Reshaping a nanobody interface against a DUF4907 protein

The target is a DUF4907 domain-containing protein from Flavobacterium: MKNQFIVVLIIVCLIGCRKEPQFSTATFQTRNGWGYTIAINKKVVIKQSIIPTVVGNQSFVTKKEALKTAAVVLRKLKRFGNPTLTKNEIDSLQITYQHE

The starting binder is a nanobody: QVQLQESGGGLVQPGGSLRLSCSASGSISNFILVGWYRQALGKQRELVANIFSTGFTMYIDSVKGRFTISRDNAKNMVYLQMNSLKPEDTAVYFCNAFTQRGGRGYQAEQYWGQGTQVTVSS

Residues are numbered sequentially along each chain, not by an antibody scheme. All structures and binding outcomes here are computer predictions, not measurements.

The target site includes a hydrophobic patch formed by strand residues Phe23, Ile40 and Val45 and helix residue Leu77, together with loops at Ser49 to Val54 and Gly81 to Thr84. The binder's CDR2 covers the patch, CDR3 reaches both loops, and framework residues Tyr37 and Leu47 meet target Phe80 and Gly81. Each variant is compared with the template, the best design up to that point.

The first variant combines Phe52→Ile in CDR2 with Arg104→Ile in CDR3, and is predicted to form a looser complex than the template. Binder Phe52 spans target Ile40, Val45 and Leu77, whereas isoleucine reaches only Ile40. Position 104 merely grazes target Ser49 with either side chain, so the lost ring is the likelier cause.

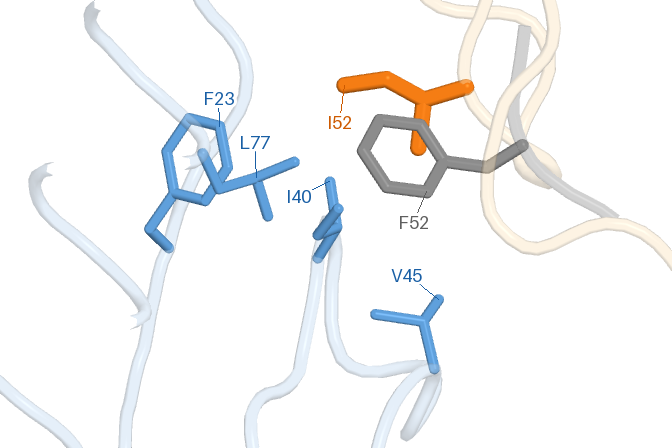
Phe52→Ile near target Phe23, Ile40, Val45 and Leu77, with the old side chain gray, the new one orange and target residues blue. These views use one predicted model apiece and draw its polar contacts as dashes; the text goes by what most predictions agree on, which may be fewer bonds.

With Phe52→Val and Phe98→His, predicted binding is far worse. No reliable complex emerges, so only the old contacts can be read. Binder Phe98, in CDR3, lies against target Asn82, Pro83 and Thr84. Shrinking one ring while making the other polar may weaken both hydrophobic footholds at once.

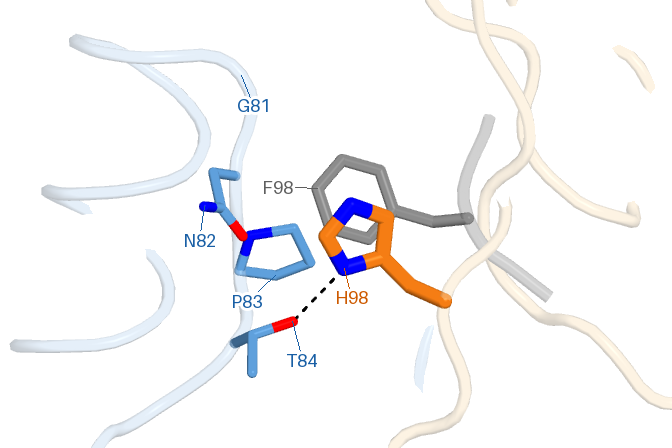
Phe98→His with target Gly81, Asn82, Pro83 and Thr84.

The CDR2 pair Asn50→Val and Phe52→Leu ranks below the template in predicted binding. Valine, like asparagine, only skims target Gly81. Leucine touches target Phe23 but gives up Ile40, Val45 and Leu77, and binder Tyr37 loses its hydrogen bonds to the target backbone. Hydrophobicity alone seems a poor substitute for the ring's breadth.

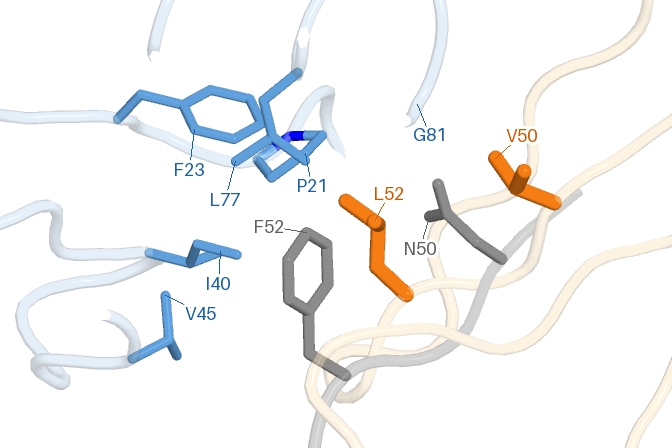
Phe52→Leu and Asn50→Val with target Phe23, Ile40, Val45, Leu77 and Gly81.

Thr54→Ser in CDR2 with Tyr106→Phe in CDR3 gives weaker predicted binding. Serine lacks threonine's methyl group and largely loses contact with target Lys43. Residue 106 leaves target Ile50, and its backbone hydrogen-bonds to target Gln48. Either loss of packing could be responsible.

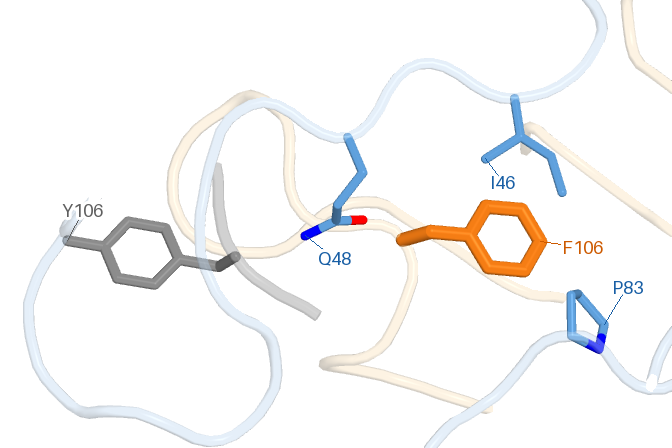
Tyr106→Phe near target Ile46, Gln48 and Pro83, with the old binder overlaid on the new pose.

A binder bearing Asn50→His and Gly105→Val is likely to hold the target more loosely. Histidine rests against target Gly81, and CDR3 residue 105 keeps its backbone hydrogen bond to target Gln48. However, binder Gln107 loses target Pro52, Thr84 and Leu85. A β-branched residue in place of flexible glycine may restrict the loop's shape.

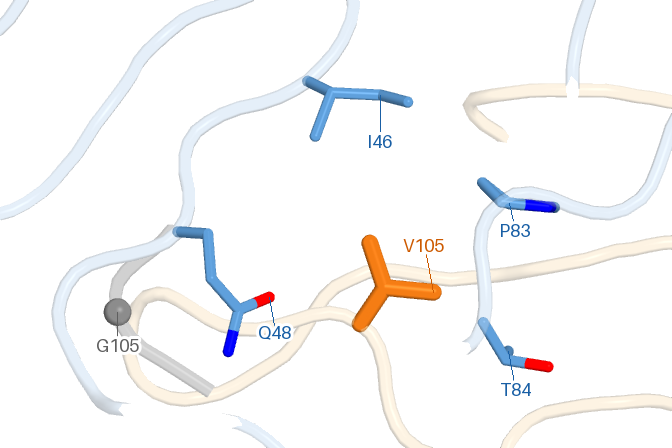
Gly105→Val near target Ile46, Gln48, Pro83 and Thr84, with the old binder overlaid on the new pose.

Phe98→Leu and Gln100→Arg, both in CDR3, worsen predicted binding. Leucine retains only Pro83 of the target loop that phenylalanine covers. Arginine forfeits glutamine's hydrogen bond to the backbone of target Lys47 and just brushes Val45. Each replacement thus surrenders an interaction, and their costs cannot be separated.

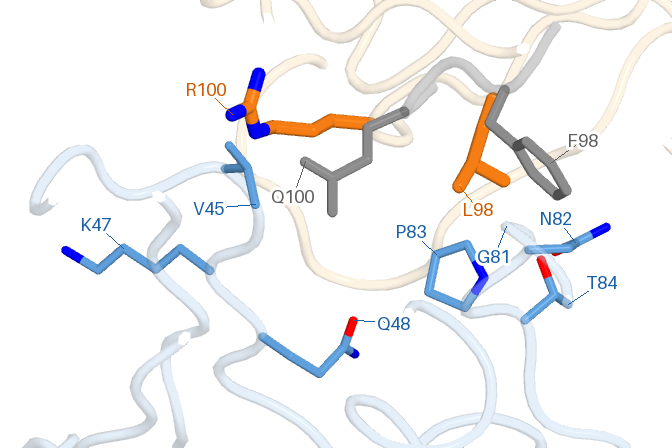
Phe98→Leu and Gln100→Arg with target Val45, Lys47, Gln48 and Gly81 to Thr84.

Prediction places Ile32→Leu in CDR1, together with Phe98→His, below the template. Leucine makes fuller contact with target Ile46, and histidine hydrogen-bonds to target Asn82 while keeping Pro83. Yet histidine loses Thr84, and binder Leu47, Gly105 and Gln107 also shed contacts. The new polar interaction apparently fails to offset these losses.

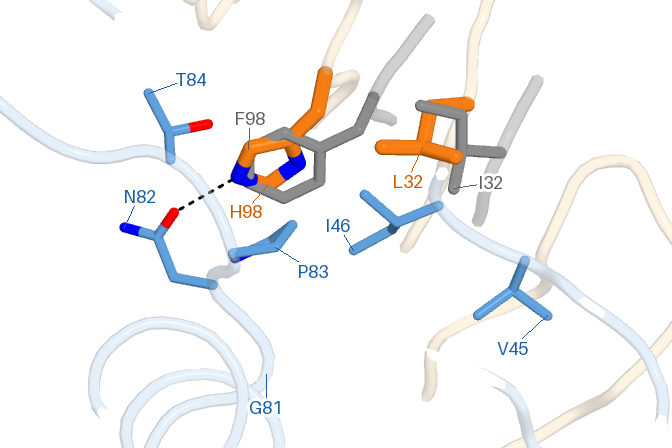
Phe98→His and Ile32→Leu with target Val45, Ile46 and Gly81 to Thr84.

Asn50→Leu with Phe52→Ile is predicted to bind far more weakly, and yields no trustworthy pose. The same isoleucine costs less when paired with Arg104→Ile, which suggests that leucine beside target Gly81 adds to the damage.

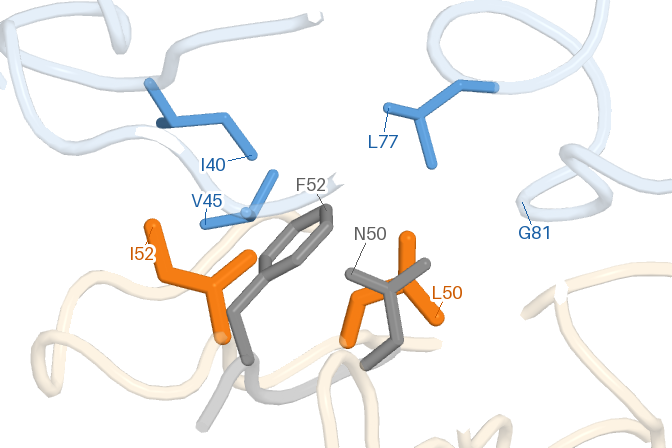
Phe52→Ile and Asn50→Leu with target Ile40, Val45, Leu77 and Gly81.

The complex bearing Thr54→Ile and Tyr106→Gly is likely tighter than the template's. Isoleucine keeps target Lys43 and adds Val45, extending nonpolar contact along the strand. Glycine gives up target Ile50, but its backbone hydrogen-bonds to target Gln48, and binder Gln100 bonds to Gln48 too. Better packing and a more pliable loop may both contribute. This variant becomes the template.

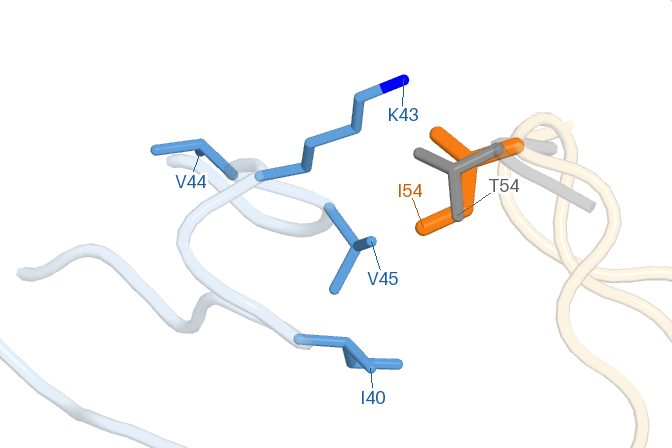
Thr54→Ile with target Ile40, Lys43, Val44 and Val45.

Phe52→Asn with the reversion Ile54→Thr is far worse in prediction, and no dependable complex is found. Both replacements put smaller, polar groups where hydrophobic side chains cover target Val45. The starting binder tolerates Thr54, so suspicion falls mainly on losing Phe52.

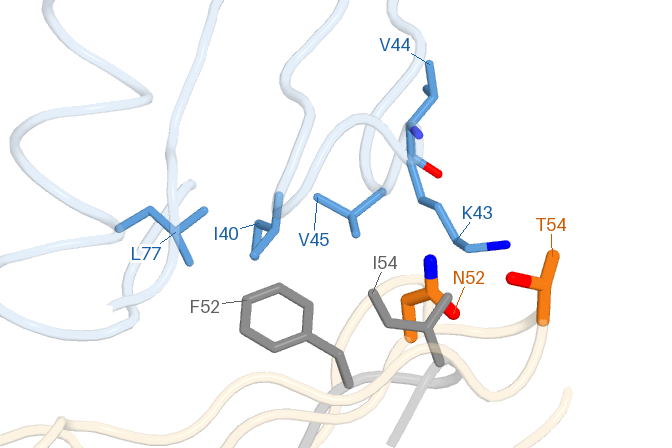
Phe52→Asn and Ile54→Thr with target Ile40, Lys43, Val44, Val45 and Leu77.

Phe56→Leu in CDR2 with Gly105→Met falls far below the template in predicted binding. Leucine preserves the ring's contacts with target Pro21 and Ile40. In this template the Gly105 backbone hydrogen-bonds to target Lys47 and Ser49, whereas methionine finds no stable partner, and binder Gln107 loses target Ile50 and Ile51. The trouble probably lies in CDR3.

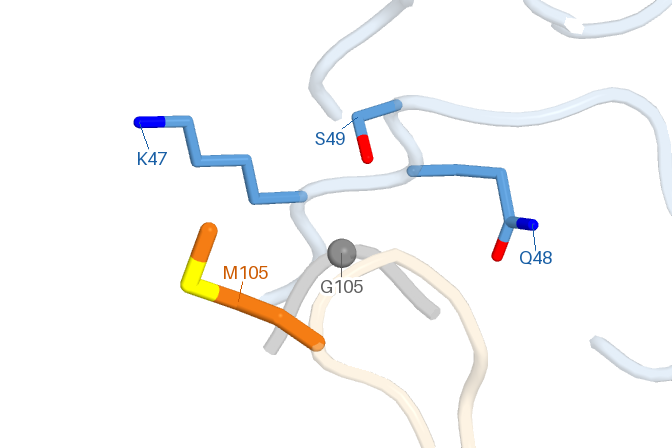
Gly105→Met with target Lys47, Gln48 and Ser49.

Ile32→Trp with Gly105→Asn weakens predicted binding. Tryptophan reaches target Val45, Ile46, Leu77 and Pro83, a much broader surface than isoleucine touches. But the binder shifts, residue 105 trades its backbone bonds for contact with target Thr53, and binder Ile54 and Gln100 lose Val45 and Lys47, respectively. Added bulk may be displacing established interactions.

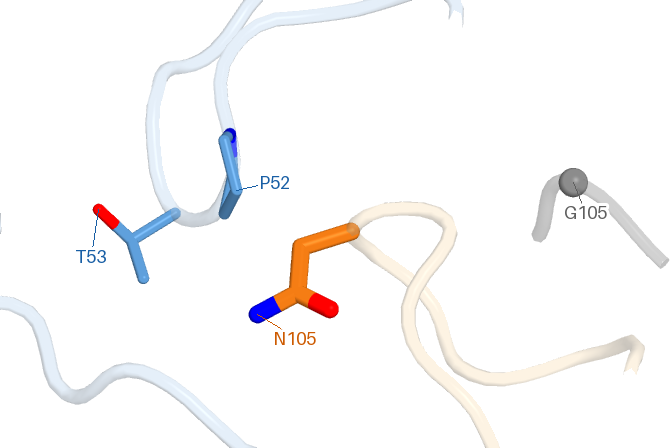
Gly105→Asn near target Pro52 and Thr53, with the old binder overlaid on the new pose.

Phe56→Val and Gly105→Phe are expected to tighten the complex. Valine still meets target Pro21 and Ile40, and binder Phe52 gains target Phe23. Phe105 lies along target Pro52, Thr53, Val54 and Val55, while its backbone bonds to Gln48. This broad packing may repay the loss of glycine in a way that valine, methionine and asparagine do not. Both replacements enter the template.

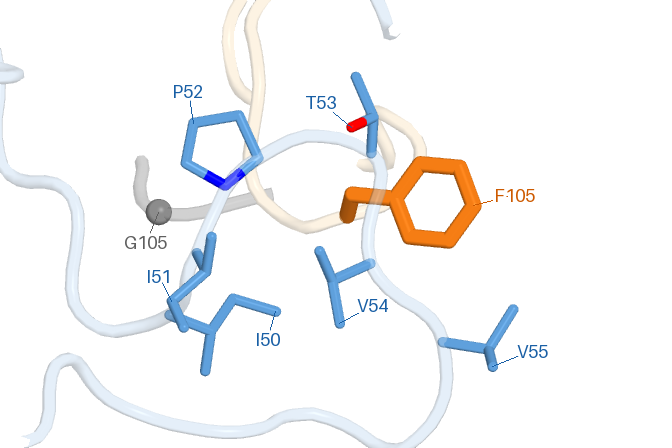
Gly105→Phe along target Ile50 to Val55, with the old binder overlaid on the new pose.

Phe105→Gly with Gln107→Pro makes predicted binding worse. Glycine exchanges the ring's packing for its earlier backbone bonds to target Lys47 and Ser49. Proline touches target Ile50, but loses glutamine's contacts with Pro52 and Thr84 and its hydrogen bond to the Leu85 backbone. Proline cannot donate such a bond and may also stiffen the loop.

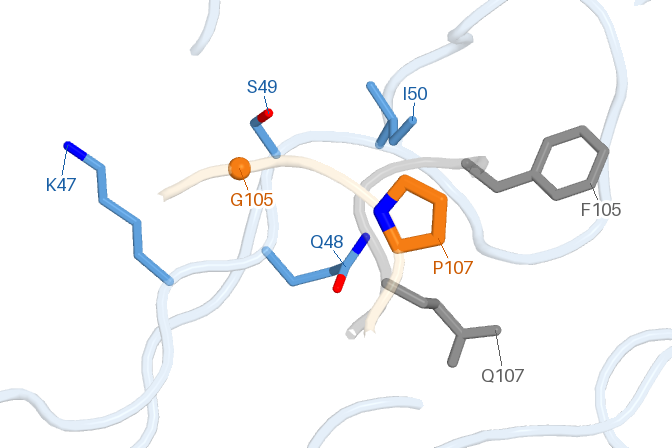
Phe105→Gly and Gln107→Pro near target Lys47 to Ile50, with the old binder overlaid on the new pose.

Gly106→Trp with Gln107→Thr ranks below the template in prediction. Tryptophan, unlike glycine, lies against target Lys47, and its backbone bonds to Ser49. The shorter threonine bonds to target Gln48 instead of reaching Pro52, Thr84 and Leu85. Binder Phe105 also slips off target Thr53 and Val54, so the rearranged loop seems to lose more than it gains.

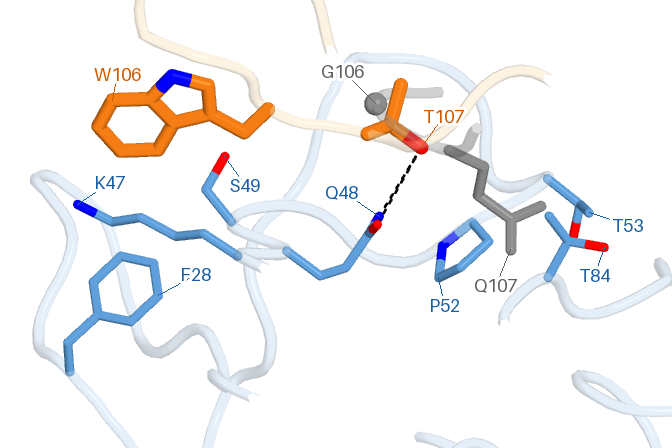
Gly106→Trp and Gln107→Thr with target Lys47, Gln48, Ser49, Pro52, Thr53 and Thr84.

Phe105→Gly with Ala108→Ile gives stronger predicted binding. Alanine, in CDR3, scarcely reaches target Thr84, whereas isoleucine fits against both Pro83 and Thr84. Residue 105 again gives up its packing, but Gly105 hydrogen-bonds to target Ser49, and binder Gln100 and Gly106 regain Gln48. The same reversion thus fares differently beside Pro107 and beside Gln107 with Ile108, suggesting that its neighbours matter. This variant becomes the template.

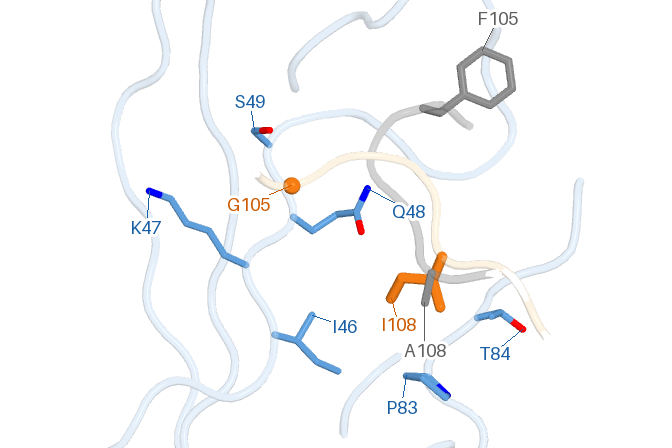
Phe105→Gly and Ala108→Ile near target Ile46 to Ser49, Pro83 and Thr84, with the old binder overlaid on the new pose.

A binder bearing Ile28→Thr in CDR1 and Thr99→Val in CDR3 likely binds about as well as the template. Neither position steadily touches the target, before or after. Binder Ile54 gains target Lys43 while binder Ile108 loses target Pro83, and the template is retained.

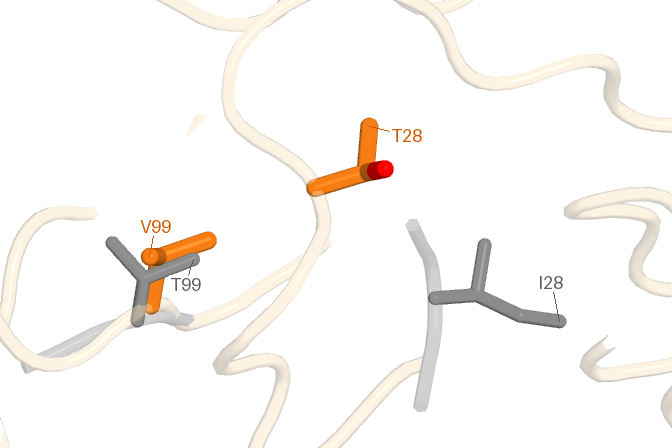
Ile28→Thr and Thr99→Val, with the old binder overlaid on the new pose and no target residue close enough to draw.

The best design carries Thr54→Ile, Phe56→Val, Tyr106→Gly and Ala108→Ile. It has a confidently modelled interface and is predicted to bind far better than the starting nanobody. Its sequence is: QVQLQESGGGLVQPGGSLRLSCSASGSISNFILVGWYRQALGKQRELVANIFSIGVTMYIDSVKGRFTISRDNAKNMVYLQMNSLKPEDTAVYFCNAFTQRGGRGGQIEQYWGQGTQVTVSS

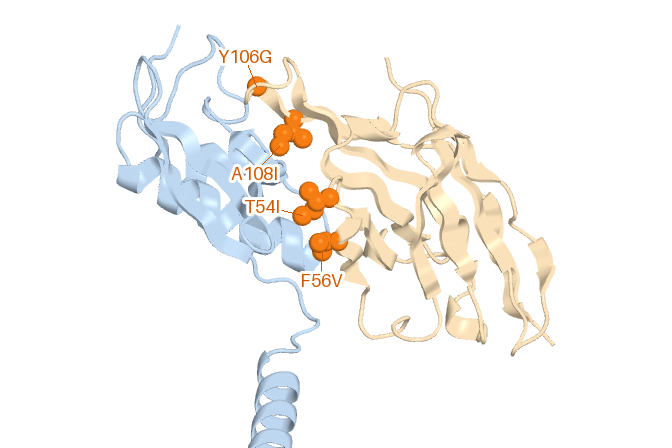
The final complex, with the target pale blue, the binder pale orange and side chains that differ from the start as orange spheres.

Since the replacements come in pairs, preferences at single positions remain inferences. Over the target's Phe23, Ile40, Val45 and Leu77 patch, the predictions favor an aromatic ring at binder position 52, supported by hydrophobic Ile54 and Met58, with valine sufficient at 56. Against target Asn82 to Thr84 they favor Phe98 and a branched hydrophobic residue at 108. Binder Tyr37 and Leu47 hold target Phe80 and Gly81 alongside.

Along target Lys47 to Thr53, the predictions favor hydrogen bonding, supplied by binder Gln100 and Gln107 and by the backbones of glycines at 105 and 106. Phenylalanine is an alternative at 105 when it can lie along the target loop. They disfavor smaller or polar residues at 52 and 98, loss of either glutamine, and side chains at 105 that find little to lie against. No variant that replaces Asn50 or Ile32 improves predicted binding, even when the new side chain touches more of the target.